The starting design is a 92-residue minibinder that rests its second and fourth helices against a surface made mostly of loops on its target, a YopX protein domain-containing protein.

Target sequence: MRVKCKYCDVDLTDDLKEVQAPRQLKEVDGEDFIDRGQFFISDGEYYSGTKNQIIINKDDLRNSKNHPDLSRLNGCCGLDGLDGLNKVCVNGHEIGTEKSDCWIAHSIIFDNEKIKIE

Starting design: GLSVRETLAGINRRMELVAQGRMSKDKLLQDTHDFVLGFTDPGQLQQMIDHLQREAANTTDADRRKALNAVIFIIARQKARVELRNALARLQ

Structure prediction before any mutation:
């Protein structure tokens, strides 16, 4: 599975393999939630309000940058993702939320309405 | 809206649920963020910070202190946001 920007079709990831079982995920503060090369369809349990959203390793996100609205880039030692979407594609279209603060496991959570799957 | 006391009680209950493994830390932090968005008085936000800082100073539980520090950071951010908004309003 590959994730693309819905608006401009730029590749946001390489091909990723699905993690089926939550027990394969790491819920450790400051560490990656999911290994590189994988995606998880959220069950909404660890990341609140994210049920059915695609979650990836933050280092697998390509052709992207931080949102230009600095008020979305809050956090202590990373991005906390509490102020809405904080990642855009290289062409400026909103795509999802990075959570990379020291209080939580790190990931990218896509907004399913902003992306498409191949 | 909630009072300062009600908000602190809600935060403390959520921290307890997180410690029991019954709530995710993300939900604690998101709920804290959402609770304090309704507060536009810096004095009330400072009351919350002062209370939680005393709790953080008094606990011997490292996990609880870590949660308290994260919650305090979120409340302090709302206070700063309100103060900036008030300062900008005075320039108009």
């Amino acid at each position: 599975m590959r994730v693309k920007c819905k608006y401009c079709d730029v590749d946001l990831t390489d091909d990723l393999k699905e993690v089926q079982a939550p027990r394969q995920l790491k819920e450790v503060d400051g560490e990656d939630f999911i290994d590189r090369g994988q995606f998880f369809i959220s069950d909404g349990e660890y990341y609140s309000g994210t049920k059915n959203q695609i979650i990836i390793n933050k280092d697998d996100l390509r052709n992207s940058k931080n949102h230009p609205d600095l008020s979305r880039l809050n956090g202590c030692c990373g991005l906390d993702g509490l102020d809405g979407l904080n990642k855009v594609c290289v062409n400026g279209h909103e795509i999802g939320t990075e959570k990379s603060d020291c209080w939580i496991a790190h990931s990218i959570i896509f907004d399913n309405e902003k992306i498409k799957i191949e | 809206g909630l009072s300062v006391r009600e908000t602190l009680a809600g935060i403390n209950r959520r921290m307890e649920l997180v410690a029991q493994g019954r709530m995710s830390k993300d939900k604690l932090l998101q709920d804290t963020h959402d609770f304090v968005l309704g507060f536009t008085d810096p004095g009330q936000l400072q009351q919350m910070i002062d209370h939680l800082q005393r709790e953080a100073a008094n606990t011997t539980d490292a996990d609880r202190r870590k949660a308290l520090n994260a919650v305090i950071f979120i409340i302090a951010r709302q206070k700063a946001r309100v103060e900036l908004r008030n300062a900008l309003a005075r320039l108009q």

Helix 2 and the loop before it meet the target's Y46, Y47 and S48, with salt bridges to its D29 and K99. Helix 4 covers the target's G75 and C76 and pairs arginines with its D80 and D83. Both helices reach the target's L82 and W103. All structures and outcomes here are computed, and none has been checked in the lab.

## Round 1: F73D

With F73D in helix 4, the design is predicted to bind more weakly. The phenylalanine lies against the target's G75 and C76, whereas aspartate finds no lasting partner. A short, charged side chain is probably poor cover for this uncharged patch.

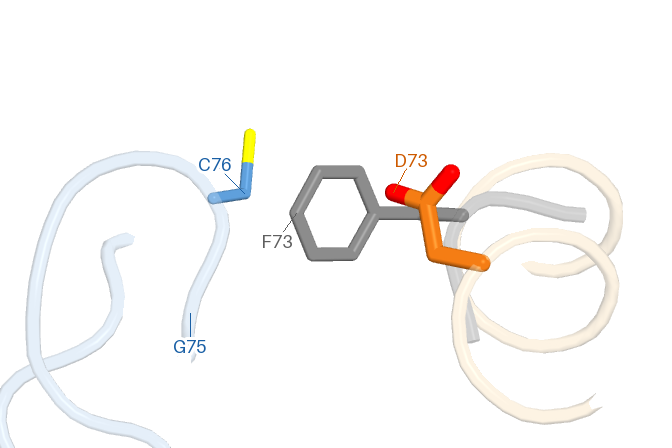
F73D beside target G75 and C76, with the old side chain gray, the new one orange and target residues blue. Throughout, dashed lines are the polar contacts of just the one model drawn; the text follows the consensus of the predictions, so the two can differ.

## Round 2: K25R and Q30R

Making K25R and Q30R together in helix 2 weakens predicted binding. R25 keeps the salt bridge to target D29 but trades a hydrogen bond to the backbone of target W103 for packing. R30 gains a hydrogen bond to the backbone of target G81, yet brings positive charge near target K99. Repulsion may contribute, though either replacement could be responsible.

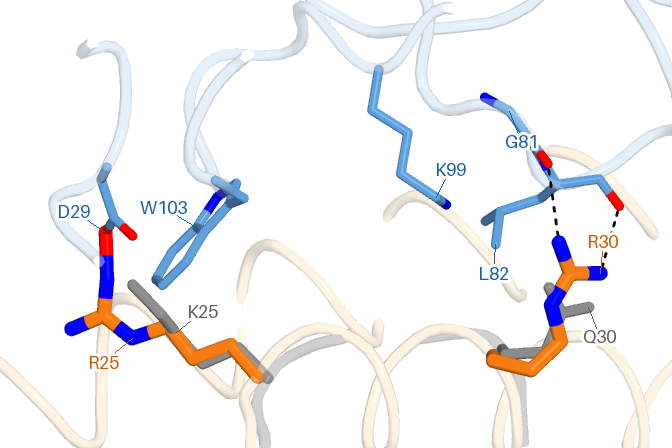
K25R and Q30R with target D29, G81, L82, K99 and W103.

## Round 3: A70R

The A70R variant, altered in helix 4, is predicted to bind more tightly and becomes the current lead. Arginine touches target W103 as alanine does, but now the binder's K25, L28 and L29 also gather against that residue. The longer side chain may help enclose the large aromatic ring.

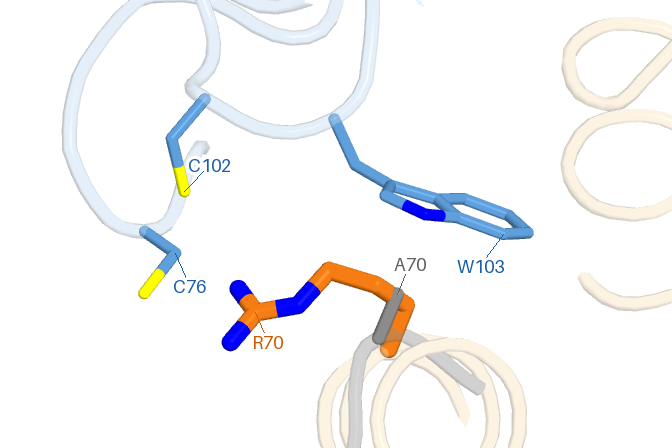
A70R with target C76, C102 and W103.

## Round 4: K27N

Adding K27N in helix 2 gives tighter predicted binding, and the replacement is kept. Lysine only grazes target S48, while asparagine settles against it and forms a hydrogen bond. A short amide seems better matched to this small polar neighbor.

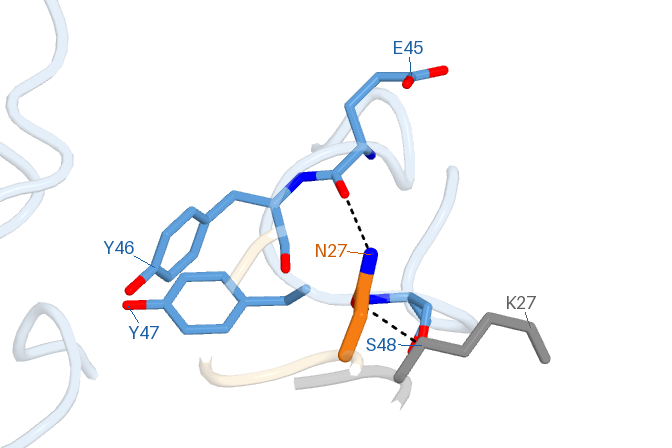
K27N with target E45, Y46, Y47 and S48.

## Round 5: S24D

After S24D, in the loop before helix 2, the design is predicted to bind far more weakly than the current lead. Serine nestles against target Y46 and hydrogen-bonds to its backbone. The variant cannot be placed reliably, so its contacts offer no explanation, though aspartate adds charge and lacks serine's hydrogen-donating hydroxyl.

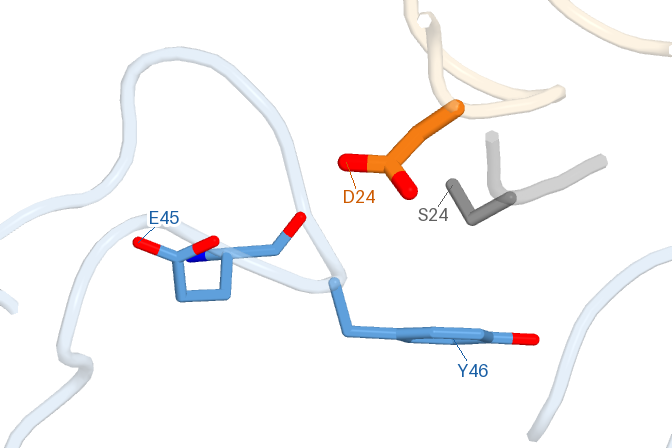
S24D with target E45 and Y46.

## Round 6: D26I and H33M

The helix 2 pair D26I and H33M weakens predicted binding sharply. Isoleucine still touches the target's Y46, Y47 and K99 and adds its I104, but loses the salt bridge to K99. Methionine gives up histidine's hydrogen bond to the backbone of target L82 and only brushes that area. Lost polar contacts are a plausible cost, but the two effects cannot be separated.

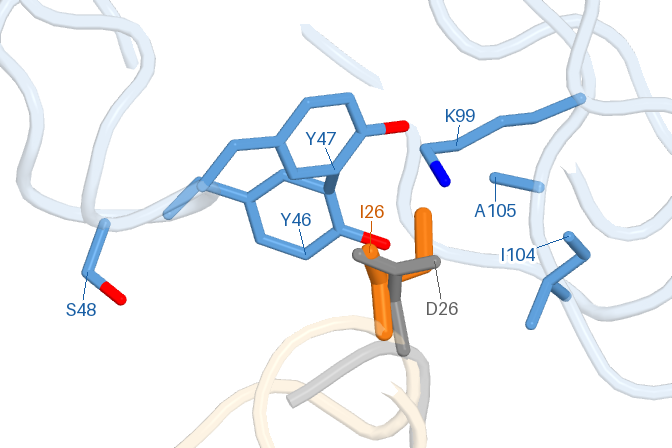
D26I with target Y46, Y47, K99 and I104.

## Round 7: F73Y

F73Y in helix 4 leaves predicted binding about the same, so phenylalanine stays. Tyrosine preserves the packing against target G75 and C76 and adds a hydrogen bond to the G75 backbone. Taken with F73D, this suggests that the ring does the useful work.

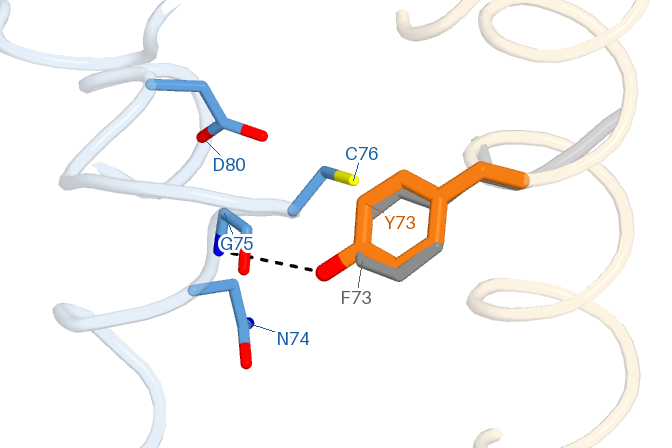
F73Y with target N74, G75, C76 and D80.

## Round 8: S24F

With S24F in the loop, the binder is predicted to bind much more weakly. Phenylalanine reaches target E27 and Y46 but cannot reproduce serine's hydrogen bond, and the binder's D26 loses touch with Y46. Extra bulk apparently does not make up for that bond.

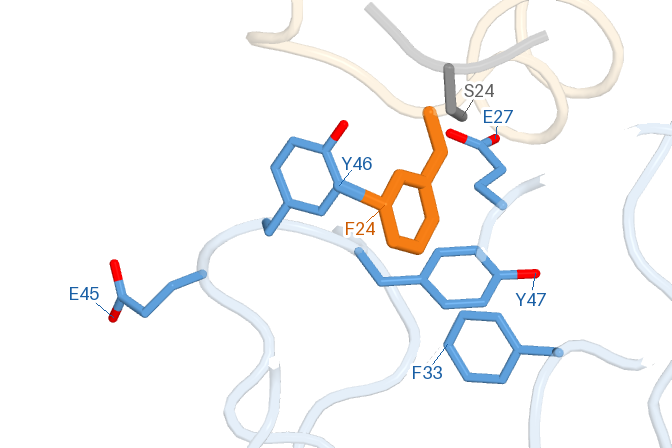
S24F with target E27, E45, Y46 and Y47.

## Round 9: D26N and H33F

Combining D26N and H33F in helix 2 yields a design predicted to bind more tightly, and both join the current lead. Asparagine turns the salt bridge with target K99 into a hydrogen bond, preserving a polar link that isoleucine could not. Phenylalanine loses the hydrogen bond to the backbone of target L82 but lies against both L82 and neighboring D83, more fully than methionine. That bond therefore seems dispensable, although neither replacement can take sole credit.

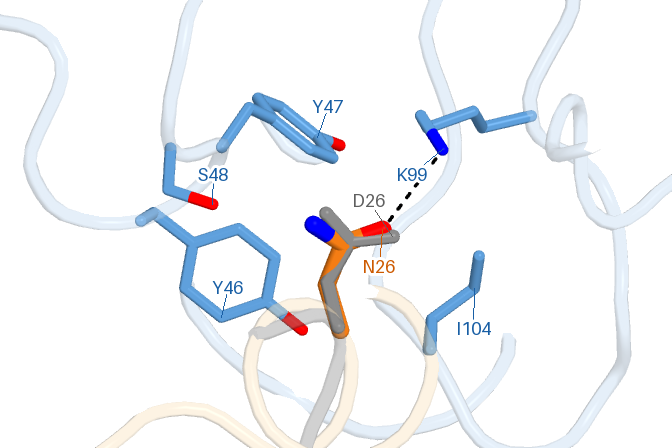
D26N with target Y46, Y47, S48, K99 and I104.

## Round 10: S24W

Predicted binding falls steeply with the loop replacement S24W. Like phenylalanine, tryptophan touches target E27 and Y46 without serine's hydrogen bond. The binder's N27 also loses its hold on target S48, suggesting that a large ring here disturbs nearby contacts.

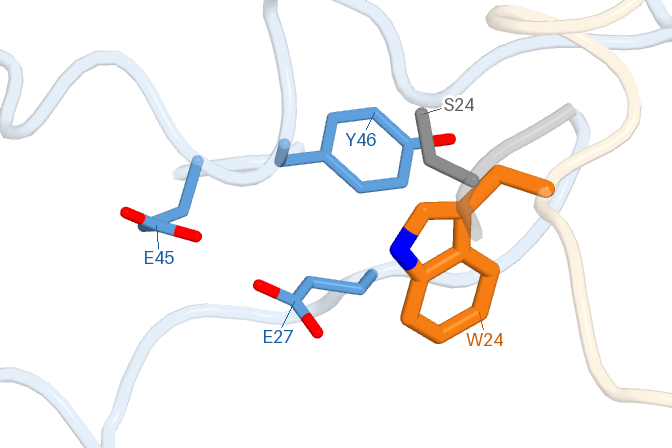
S24W with target E27, E45 and Y46.

## Round 11: R70M and R81K

A design carrying R70M and R81K in helix 4 is predicted to bind far more weakly. In the current lead, R70 touches target C76 and W103 and now forms a salt bridge with target D101. Methionine keeps only W103, and the binder's K25 and L28 slip off that residue. K81 retains the salt bridge to target D83, so position 70 is the likelier cause, though the pair leaves this unproven.

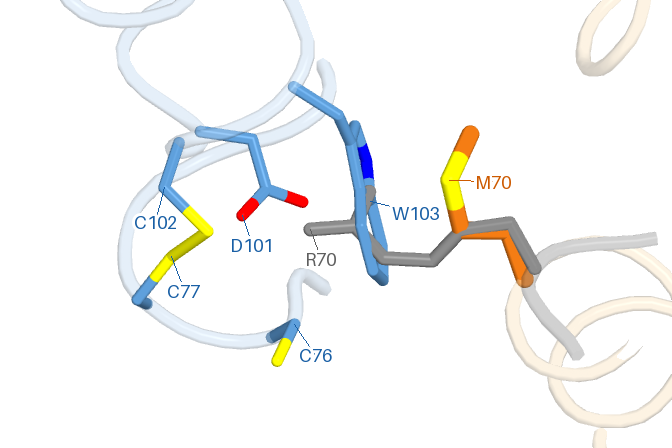
R70M with target C76, D101 and W103.

## Round 12: L28I

L28I in helix 2 makes predicted binding much weaker. Leucine rests against target W103, which isoleucine hardly reaches, and contacts around binder positions 24 to 26 rearrange. Branching closer to the backbone may be the wrong shape for this spot.

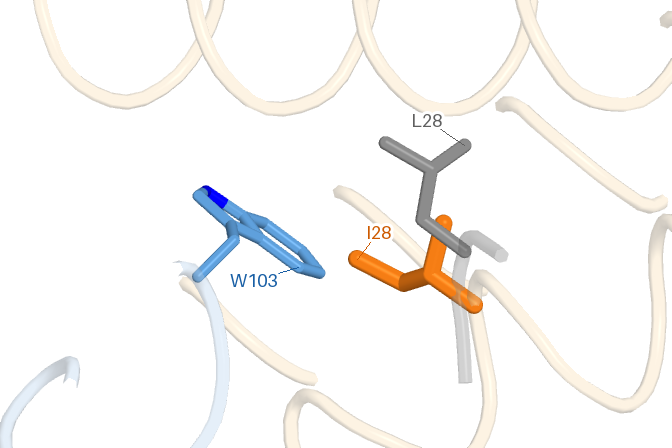
L28I with target W103.

## Round 13: K25Q and L29I

With K25Q and L29I in helix 2, the design is predicted to bind far more weakly. In the current lead, both positions touch target W103, and K25 pairs with target D29. Neutral glutamine cannot form that salt bridge, but without a dependable model of the variant complex, the cause remains uncertain.

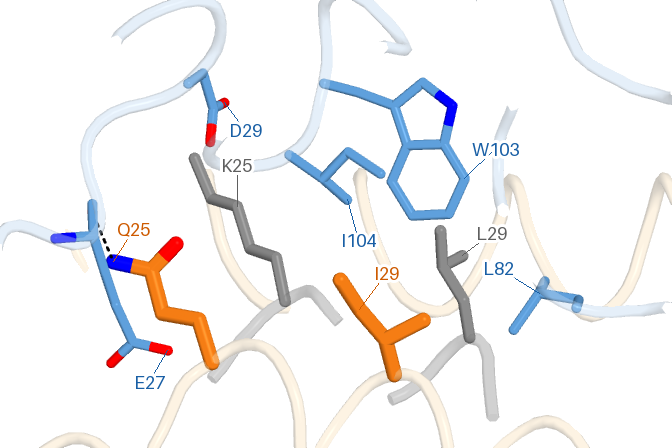
K25Q and L29I with target E27, D29, L82, W103 and I104.

## Round 14: K25G

On its own, K25G causes a large drop in predicted binding. Lysine's salt bridge to target D29 and its packing against target W103 both disappear. The binder's K66 and R70 pair with D29 instead, apparently without making up the loss. Glycine may also loosen helix 2.

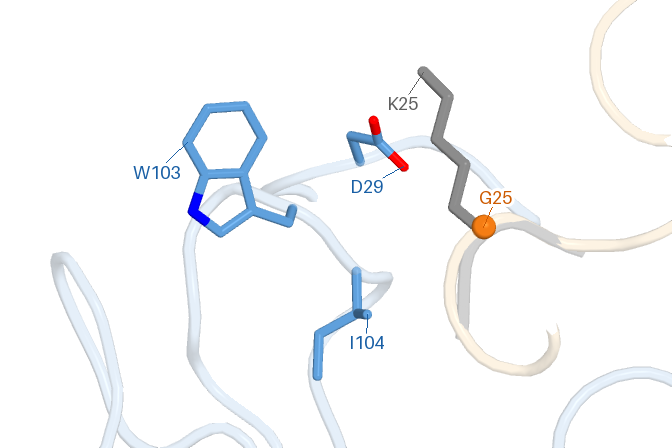
K25G with target D29, W103 and I104.

## Round 15: L28F

The L28F variant is predicted to bind about as tightly as the current lead, which keeps its leucine. Both side chains reach from helix 2 to lie against target W103. Alongside L28I, this suggests that reaching the tryptophan matters more than being aromatic.

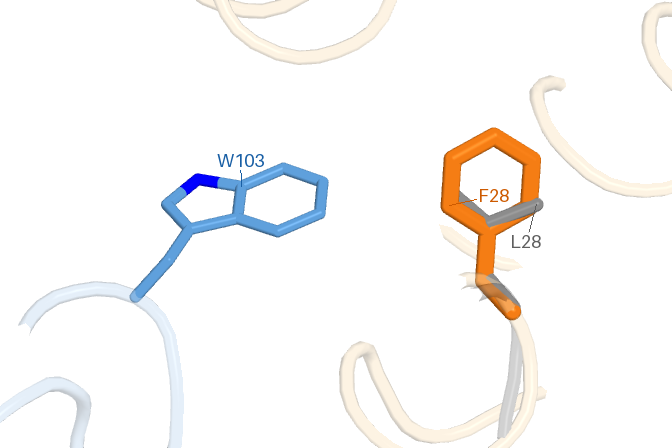
L28F with target W103.

## Round 16: R70A

R70A restores the original helix 4 residue, and the design is predicted to bind more weakly, so arginine stays. Alanine still touches target W103 but loses target C76 and D101, while the binder's L28 and A67 lose contact with W103. This supports a role for arginine's length and charge.

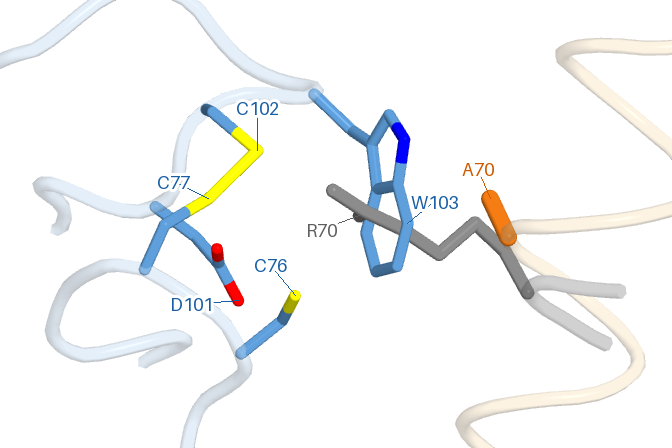
R70A with target C76, D101 and W103.

## The final design

The best design is the lead from round 9, carrying D26N, K27N, H33F and A70R. It is predicted to bind far more tightly than the start, and its interface is modelled with confidence.

Final sequence: GLSVRETLAGINRRMELVAQGRMSKNNLLQDTFDFVLGFTDPGQLQQMIDHLQREAANTTDADRRKALNRVIFIIARQKARVELRNALARLQ

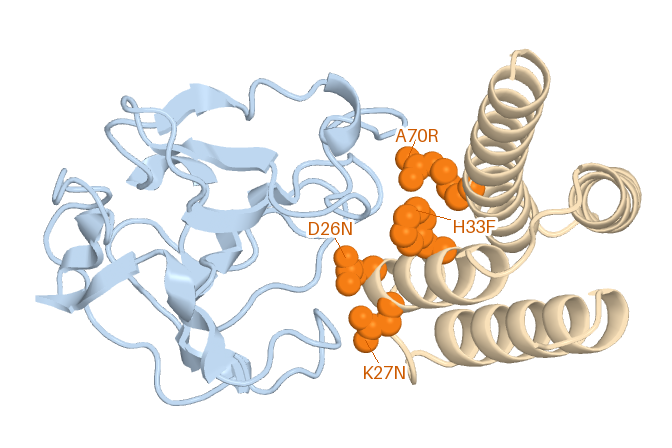
The final complex, with the target pale blue, the binder pale orange and side chains that differ from the start as orange spheres.

## What this target wants

The predictions favor a binder that surrounds target W103 while pairing with the acidic residues nearby. That means lysine at binder position 25 for target D29, arginine at 70 for target D101, and leucine or phenylalanine at 28.

Along the target's Y46 to S48 loop and K99, they favor compact hydrogen-bonding side chains on the binder: serine at 24 and asparagine at 27 and 26, the last supported only together with phenylalanine at 33. Binder position 73 suits an aromatic ring over target G75 and C76. The binder's R77 and R81 keep salt bridges to the target's D80 and D83 patch, though neither is tested alone.

The predictions argue against acidic or bulky residues at binder position 24, glycine at 25, isoleucine at 28, alanine at 70 and aspartate at 73. The paired replacements also suggest caution about leaving target K99 without a polar partner or placing positive charge beside it.